# Side-chain swaps in a minibinder against an HPr family phosphocarrier protein

Target, an HPr family phosphocarrier protein from Desulfobacterales (possibly one domain of it): MRSPDMYSANVVVSNKLGLHARPAAQIAKRAERARAGVWLISGNEEADAKSVISILMLACQRGTVVTIRAEHRMDIEVLNNIKALIENDSL

Starting binder, 84 residues: DKKKLLKLLKEFEKIALSIKDGDNVDKLEKFAKKLEKIAKPVKKGGKIFEQIIEFVEISADEAKYEENREIIYKNAKNFKEILQ

Folding the sequences together gives this model.
């Protein structure tokens, strides 16, 4: 049986422009598939992954470590999809 | 400037709601072009306002698909609430 710590992953922002409007929109679109909350954490800041504006306000630049946290184990696939979006250098 | 942008983001929410309810999708594209002119002095990649305007442009494209219209409205509400 999996522990709550298995619902999080660390990822480094690879996008040259950071988590700007396009990747933020893609993240939020994927997060909307989640049944429960999904969060992006950078330092002391936390953003609702379903909210484009919240993601933008993290101001994550290339090279920033972001923690993705899913509140529910059924959302592990959503978490992994978001991780791939953040670590993929696609514009 | 800031007050004018907030007023226009309130308009964004109204347009997004009307599109969700079946109104003409082109209204959002026309609105995105209006906002771009207001934010024109801001350089890309660095300013939250420029990124918000870019998101409105993305939303105009996404509104072509009916399944995206509820999400666009939800995001428009969040933009208004956070910038207030």
């Amino acid at each position: 049986m999996r522990s709550p710590d298995m619902y999080s992953a660390n990822v480094v922002v690879s996008n040259k422009l950071g988590l700007h409007a396009r990747p933020a929109a893609q993240i939020a679109k994927r997060a909307e598939r989640a049944r429960a909350g999904v969060w992006l954490i950078s330092g002391n800041e936390e953003a609702d992954a379903k909210s484009v504006i919240s993601i933008l306000m993290l101001a994550c630049q290339r090279g920033t470590v972001v923690t993705i946290r899913a509140e529910h184990r059924m959302d592990i696939e959503v978490l992994n999809n978001i991780k791939a979006l953040i670590e993929n250098d696609s514009l | 400037d800031k007050k004018k942008l907030l007023k226009l983001l309130k308009e964004f929410e109204k347009i997004a709601l009307s599109i969700k309810d079946g109104d003409n999708v082109d209204k959002l594209e026309k609105f995105a072009k209006k906002l771009e002119k207001i934010a024109k002095p801001v350089k890309k990649g660095g300013k939250i306002f420029e990124q918000i305007i870019e998101f409105v442009e993305i939303s105009a494209d996404e509104a072509k698909y009916e399944e995206n219209r509820e999400i666009i409205y939800k995001n428009a509400k969040n933009f208004k609430e956070i910038l207030q």

The site combined a hydrophobic patch on the target (A21, A25, V52, I53, L56) with H20, R22 and E32 around it. The binder met it with helix 3 (I48, Q51, I52, E54, F55, I58) and helix 4 (I71, K74, F79, I82). All structures and binding effects here were computed, and none was measured.

Every swap is in the binder. Each variant was built on and compared with the working design, meaning the best one so far.

## 1. E62A and I71A

Binder E62 had no steady contact, while I71 rested against target E32. The swaps left the predicted hold on the target looser, with no reliable pose. Alanine may have removed useful surface at 71, though either swap could have been responsible.

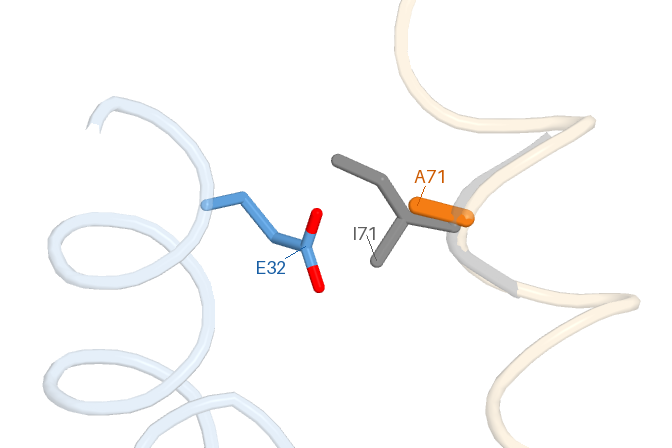
I71A near target E32, overlaid on the earlier pose, with the old side chain gray, the new one orange and target residues blue. Only one of the repeated predictions is pictured each time, with dashes for its possible hydrogen bonds; only those that persist from model to model count as bonds in the text.

## 2. I48V and F55M

Binder I48 lay against target I53 and L56, and F55 covered target A25 and V52. The pair was likely detrimental to binding, and no convincing complex emerged. A shorter branch and the loss of a ring may have left the hydrophobic patch poorly covered.

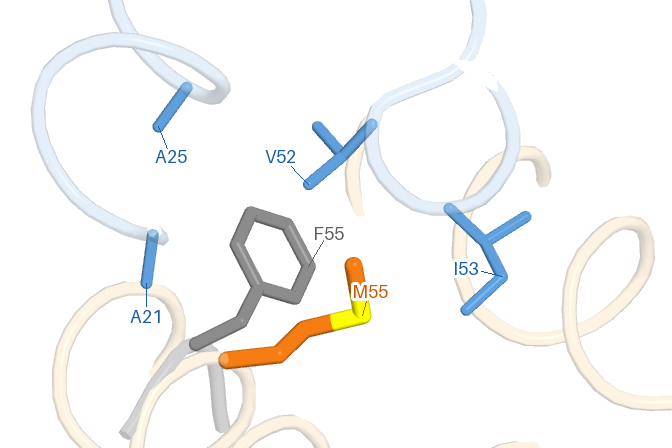
F55M overlaid on the earlier pose, with target A21, A25, V52 and I53.

## 3. N78Y and I82L

Binder N78 grazed target S51 and I53, and I82 leaned on that same I53. In predicted binding, the advantage went to the working design. The variant's placement was uncertain, so crowding by the tyrosine is only a guess.

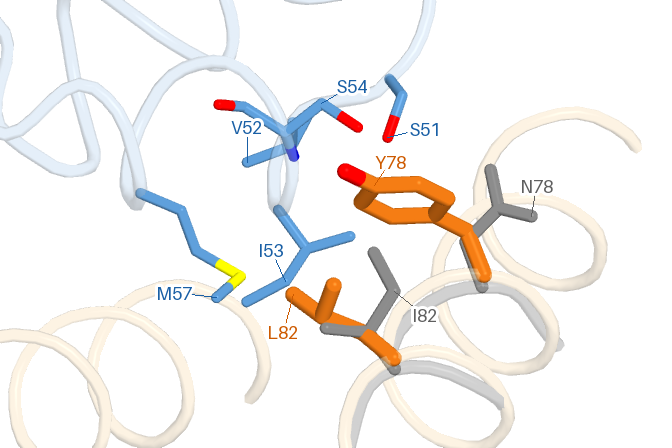
N78Y and I82L overlaid on the earlier pose, near target S51, I53 and M57.

## 4. E62D and N78V

Binder E62 made no lasting contact, and N78 only brushed target S51 and I53. All told, this variant was predicted to bind more weakly. It had no dependable pose, and the old contacts were too sparse to explain why.

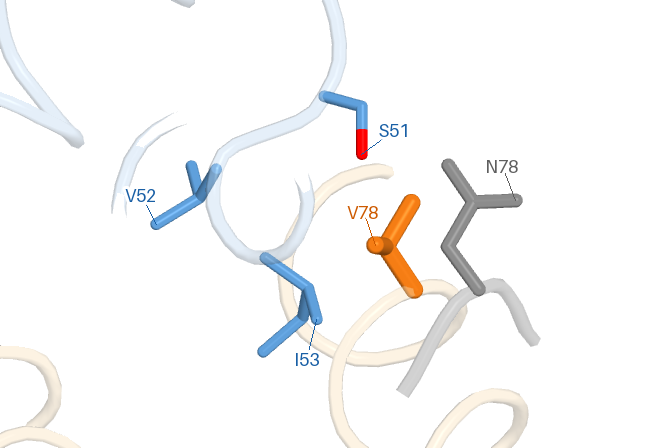
N78V beside target S51, V52 and I53.

## 5. I82K and L83F

Binder I82 touched target I53, while L83 had no steady partner. These swaps left the modelled hold far tighter, and the variant became the working design.

K82 now lay along target I53 and M57, and F83 also reached I53. Lysine's long carbon chain can cover hydrophobic surface while its charge stays in water. Broader coverage around target I53 probably helped, but neither swap was tested alone.

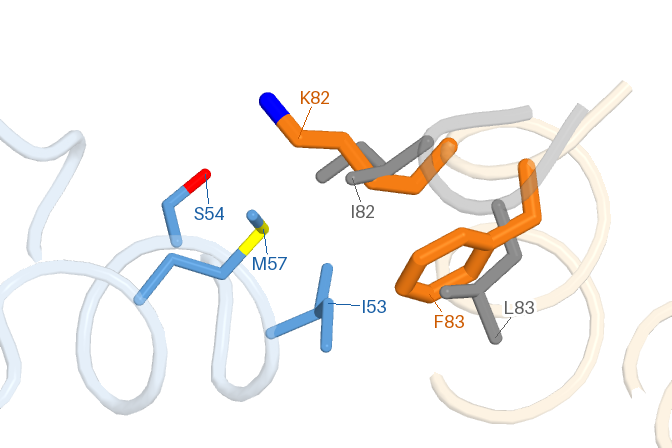
I82K and L83F with target I53, S54 and M57.

## 6. E54N and K82M

In the new working design, binder E54 hydrogen-bonded to target H20 and touched A21, while K82 spanned target I53 and M57. The pair was likely very detrimental to binding, leaving no trustworthy pose. Both swaps removed a charge, and their effects could not be separated.

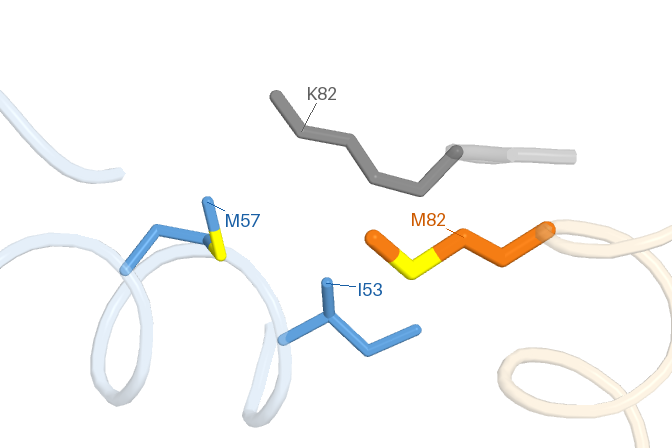
K82M beside target I53 and M57.

## 7. I48T and E54P

Binder I48 contacted target I53 and L56, and E54 engaged target H20 and A21. Predicted binding favored the working design by a wide margin, and the variant found no clear placement. Threonine put a polar group at a greasy contact, and proline may have disrupted helix 3.

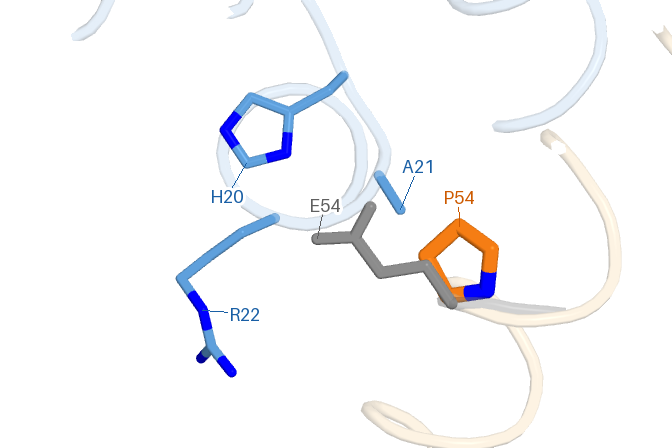
E54P overlaid on the earlier pose, with target H20, A21 and R22.

## 8. N78W

Binder N78 just reached target I53. This variant was predicted to bind much more weakly and gave no reliable complex. The indole was probably too bulky beside the target's S51 loop, which would also fit the tyrosine result in variant 3.

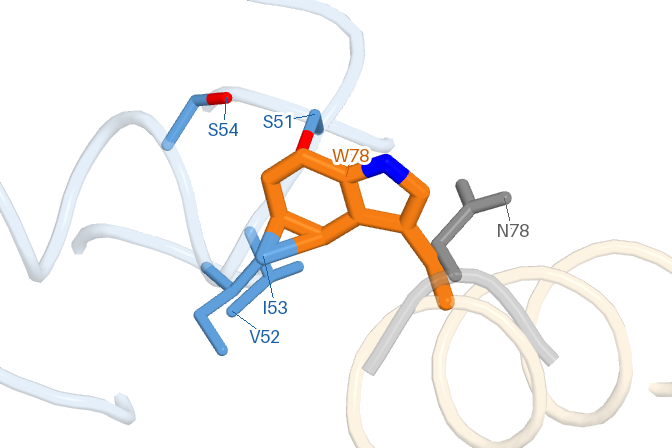
N78W with target S51, V52, I53 and S54.

## 9. N78E

The same binder asparagine, skimming target I53, became glutamate. That left the predicted hold tighter, and E78 was carried forward.

E78 touched target S51 and I53 only lightly. Binder I48 moved from target I53 to M57, while binder I52 lost target I53 and K82 lost target M57. These shifts did not explain the gain, though a flexible polar side chain may have suited the loop's edge.

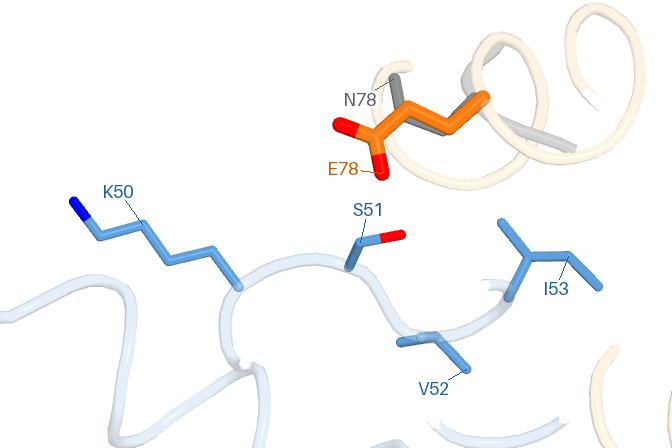
N78E alongside target K50, S51, V52 and I53.

## 10. K82E

Binder K82 rested on target I53. Reversing its charge was likely very detrimental to binding, and the pose became unreliable. Glutamate offered less carbon chain for packing and put another negative charge a helical turn from binder E78. Either could have mattered.

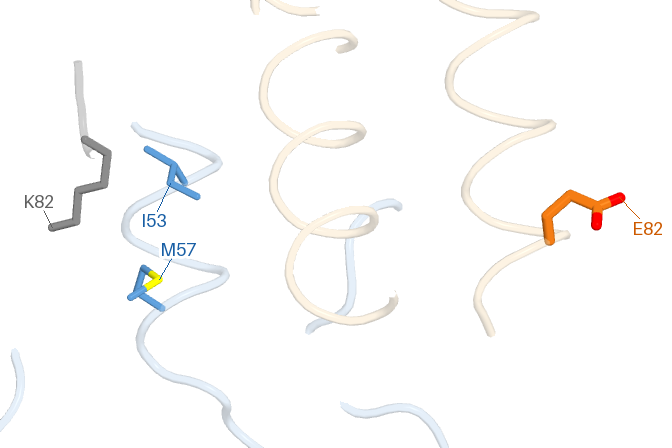
K82E overlaid on the earlier pose, with target I53 and M57.

## 11. K44M

Binder K44, in helix 2, made only glancing contact with target L17. The working design had a large advantage in predicted binding, and the variant could not be placed with confidence. So faint a contact did not account for the loss.

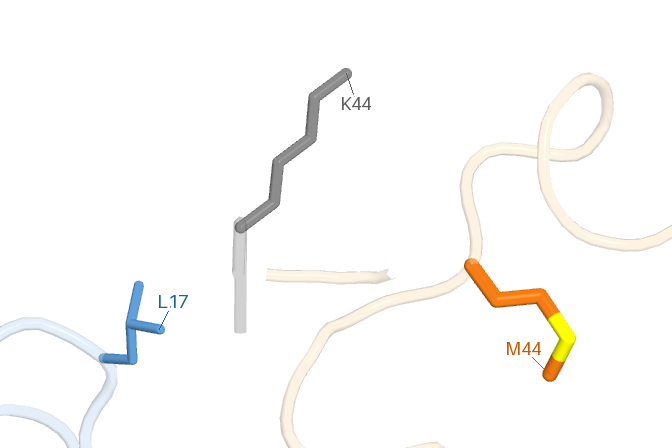
K44M overlaid on the earlier pose, near target L17.

## 12. F55Y and I71F

Binder F55 covered target A25 and V52, and I71 touched target E32. Overall, the variant was expected to bind more strongly, so it became the working design.

Y55 kept the same partners, while F71 spread across target A28, K29 and E32. Binder N68 gained a hydrogen bond to target K29, and N75 settled against target V52, hydrogen-bonding to its backbone. The ring at 71 plausibly helped by covering alanine and the carbon stems of the charged residues, but Y55 may have contributed too.

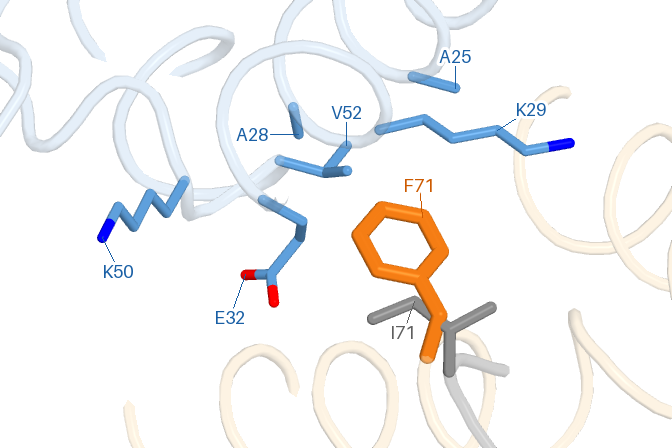
I71F with target A28, K29, E32 and their neighbors.

## 13. Q51N and E78T

Binder Q51 lay against target H20 and L56 and hydrogen-bonded to the A21 backbone. Binder E78 by now hydrogen-bonded to target S51. The swaps left the computed hold far looser.

N51 kept the packing but lost its backbone bond. T78 still bonded to target S51 and packed against it, yet binder K74 lost its hydrogen bond to the target K50 backbone. Those lost bonds may have mattered, as may threonine's poor fit in helices.

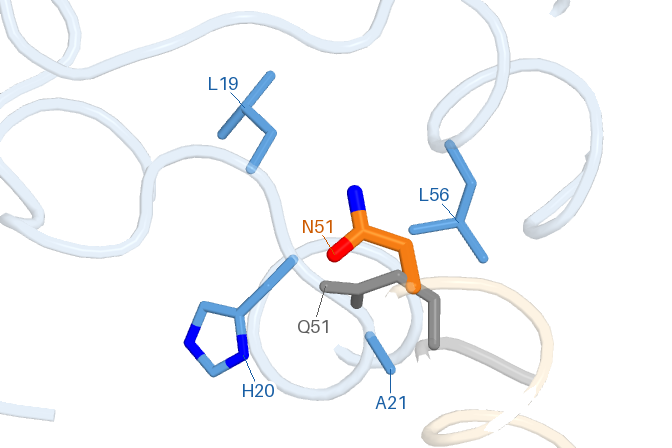
Q51N with target L19, H20, A21 and L56.

## 14. E78S and F79E

Binder E78 bonded to target S51, and F79 sat on target V52, I53 and L56. The pair was likely highly detrimental to binding.

The pose shifted, and S78 made no steady contact. E79 touched target I53 and hydrogen-bonded to the V52 and I53 backbone. Meanwhile binder Y55 lost target A25, E62 lost a salt bridge to target K29, and K74 lost the target K50 backbone. The new bonds probably could not repay putting a charge on the hydrophobic patch, though E78S may have shared the cost.

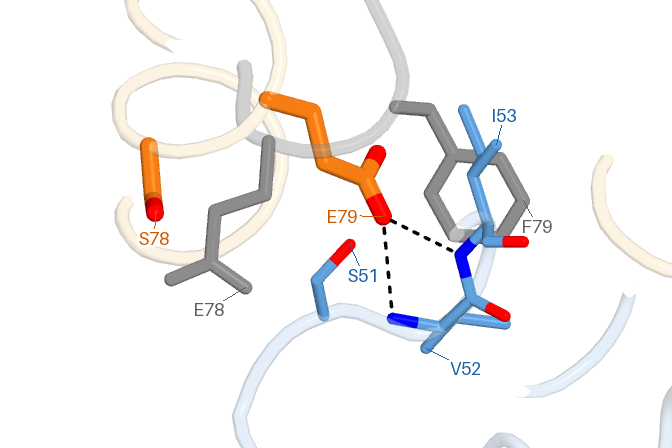
F79E and E78S near target S51, V52 and I53, with the old binder overlaid on the new pose.

## 15. I58W

Binder I58 contacted target A21 and R22. Against the working design, predicted binding was about a tie, and I58 stayed.

W58 lay on target A25 and K29 instead, and binder E54 gained packing against target H20. The larger ring apparently traded one patch for another of similar value.

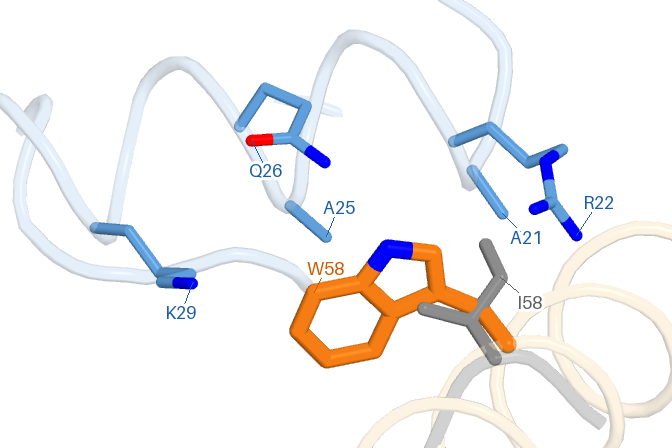
I58W with target A21, R22, A25 and K29.

## 16. Q51L and E62Y

Binder Q51 touched target H20 and L56 and bonded to the A21 backbone, while E62 formed a salt bridge with target K29. Taken together, the swaps gave weaker predicted binding.

L51 kept the packing, but leucine's side chain cannot hydrogen-bond. Y62 lay against target A25 and K29 without the charge pairing. Nonpolar contact seemed a poor substitute for at least one of these polar interactions.

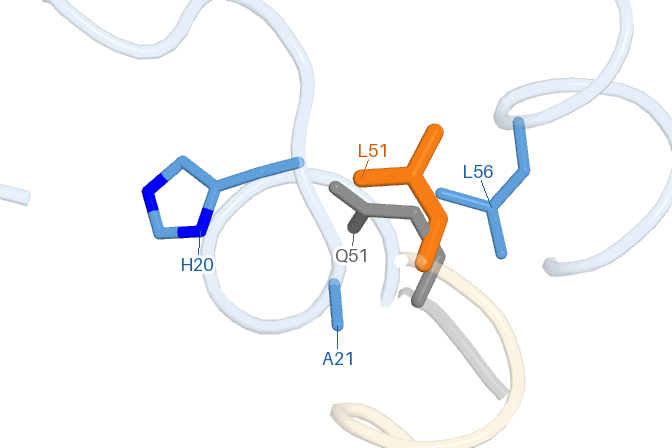
Q51L beside target H20, A21 and L56.

## 17. N75W

Binder N75 nestled against target V52 and hydrogen-bonded to its backbone. Tryptophan left the modelled hold much looser.

W75 touched target A28, K29 and V52 and bonded to the K50 backbone instead, and binder I48 regained target I53. However, binder F71 lost target A28 and F79 lost target L56. The indole probably made its contacts by displacing well-placed neighbors.

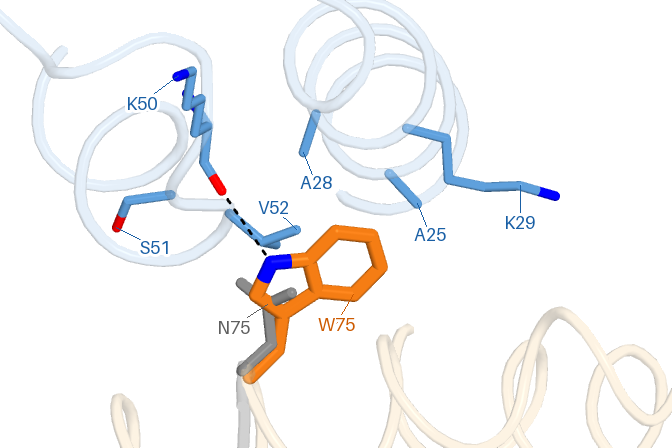
N75W among target A28, K29, K50 and V52.

## 18. E54D and E78N

Binder E54 bonded to target H20 and touched A21, and E78 bonded to target S51. The pair was likely about neutral for binding and was not kept.

D54 only grazed target A21, and N78 brushed target S51 and I53. Binder K74 lost its bond to the target K50 backbone but gained packing on E32. The lost hydrogen bonds thus seemed dispensable here, and glutamate's edge in variant 9 may have depended on context.

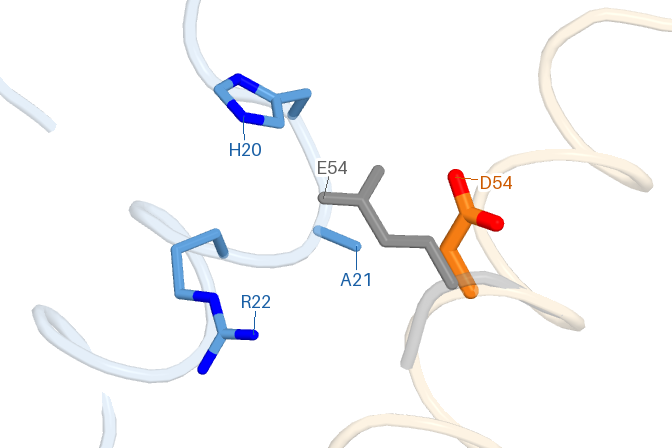
E54D with target H20, A21 and R22.

## 19. D26E and Q51N

Binder D26, in helix 2, had no steady contact, while Q51 engaged target H20, L56 and the A21 backbone. Predicted binding came out roughly even, and the working design stood.

E26 made no lasting contact either, and this time N51 kept both the packing and the backbone bond. That suggested the loss in variant 13 came from E78T or the combination, rather than Q51N alone.

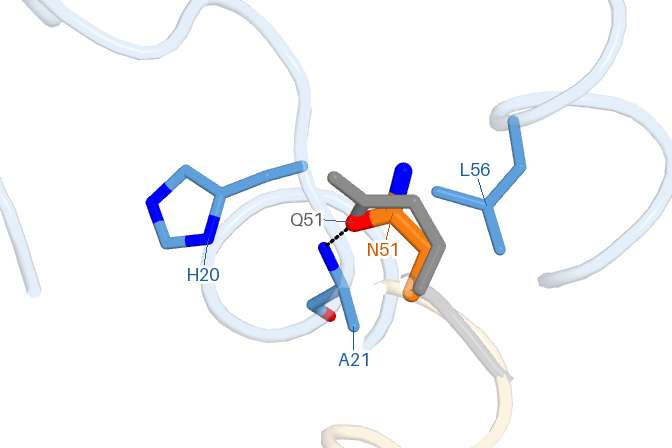
Q51N beside target H20, A21 and L56.

## The best design and what the target wants

Variant 12 was the best overall, carrying F55Y, I71F, N78E, I82K and L83F. It had a confidently modelled interface and far better predicted binding than the start.

Final binder: DKKKLLKLLKEFEKIALSIKDGDNVDKLEKFAKKLEKIAKPVKKGGKIFEQIIEYVEISADEAKYEENREFIYKNAKEFKEKFQ

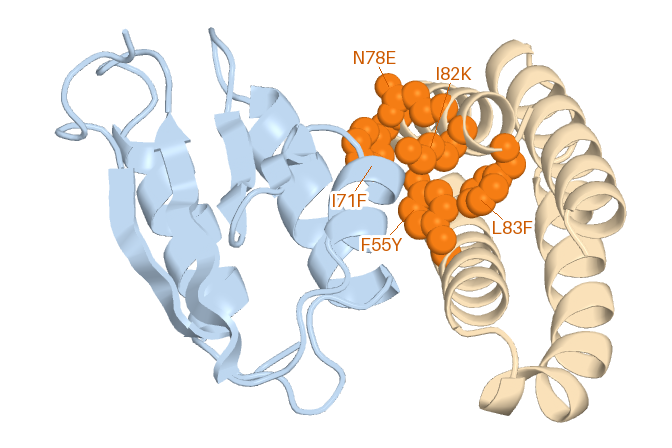
The whole final complex, with the target pale blue, the binder pale orange and the changed side chains as orange spheres.

The predictions favor a hydrophobic core with aromatic rings at binder 55 (on target A25 and V52), 71 (A28, K29 and E32), 79 (V52, I53 and L56) and 83 (I53). Binder I48 and the long stem of K82 complete the cover around target I53 and M57. Position 58 accepts isoleucine or tryptophan.

Around that core, they favor polar side chains: an amide at binder 51 for the target A21 backbone, a compact asparagine at 75 for the V52 backbone, and glutamate or possibly asparagine at 78 beside target S51. Binder E62 and N68 pair with target K29, and K74 with target E32. Either acid appears acceptable at binder 54.

They argue against tryptophan at binder 75 or 78, glutamate at 82 and methionine at 44. With less certainty, because the swaps came in pairs, they also disfavor a charge at 79, proline at 54, threonine at 78 and smaller side chains at 48, 55 or 71.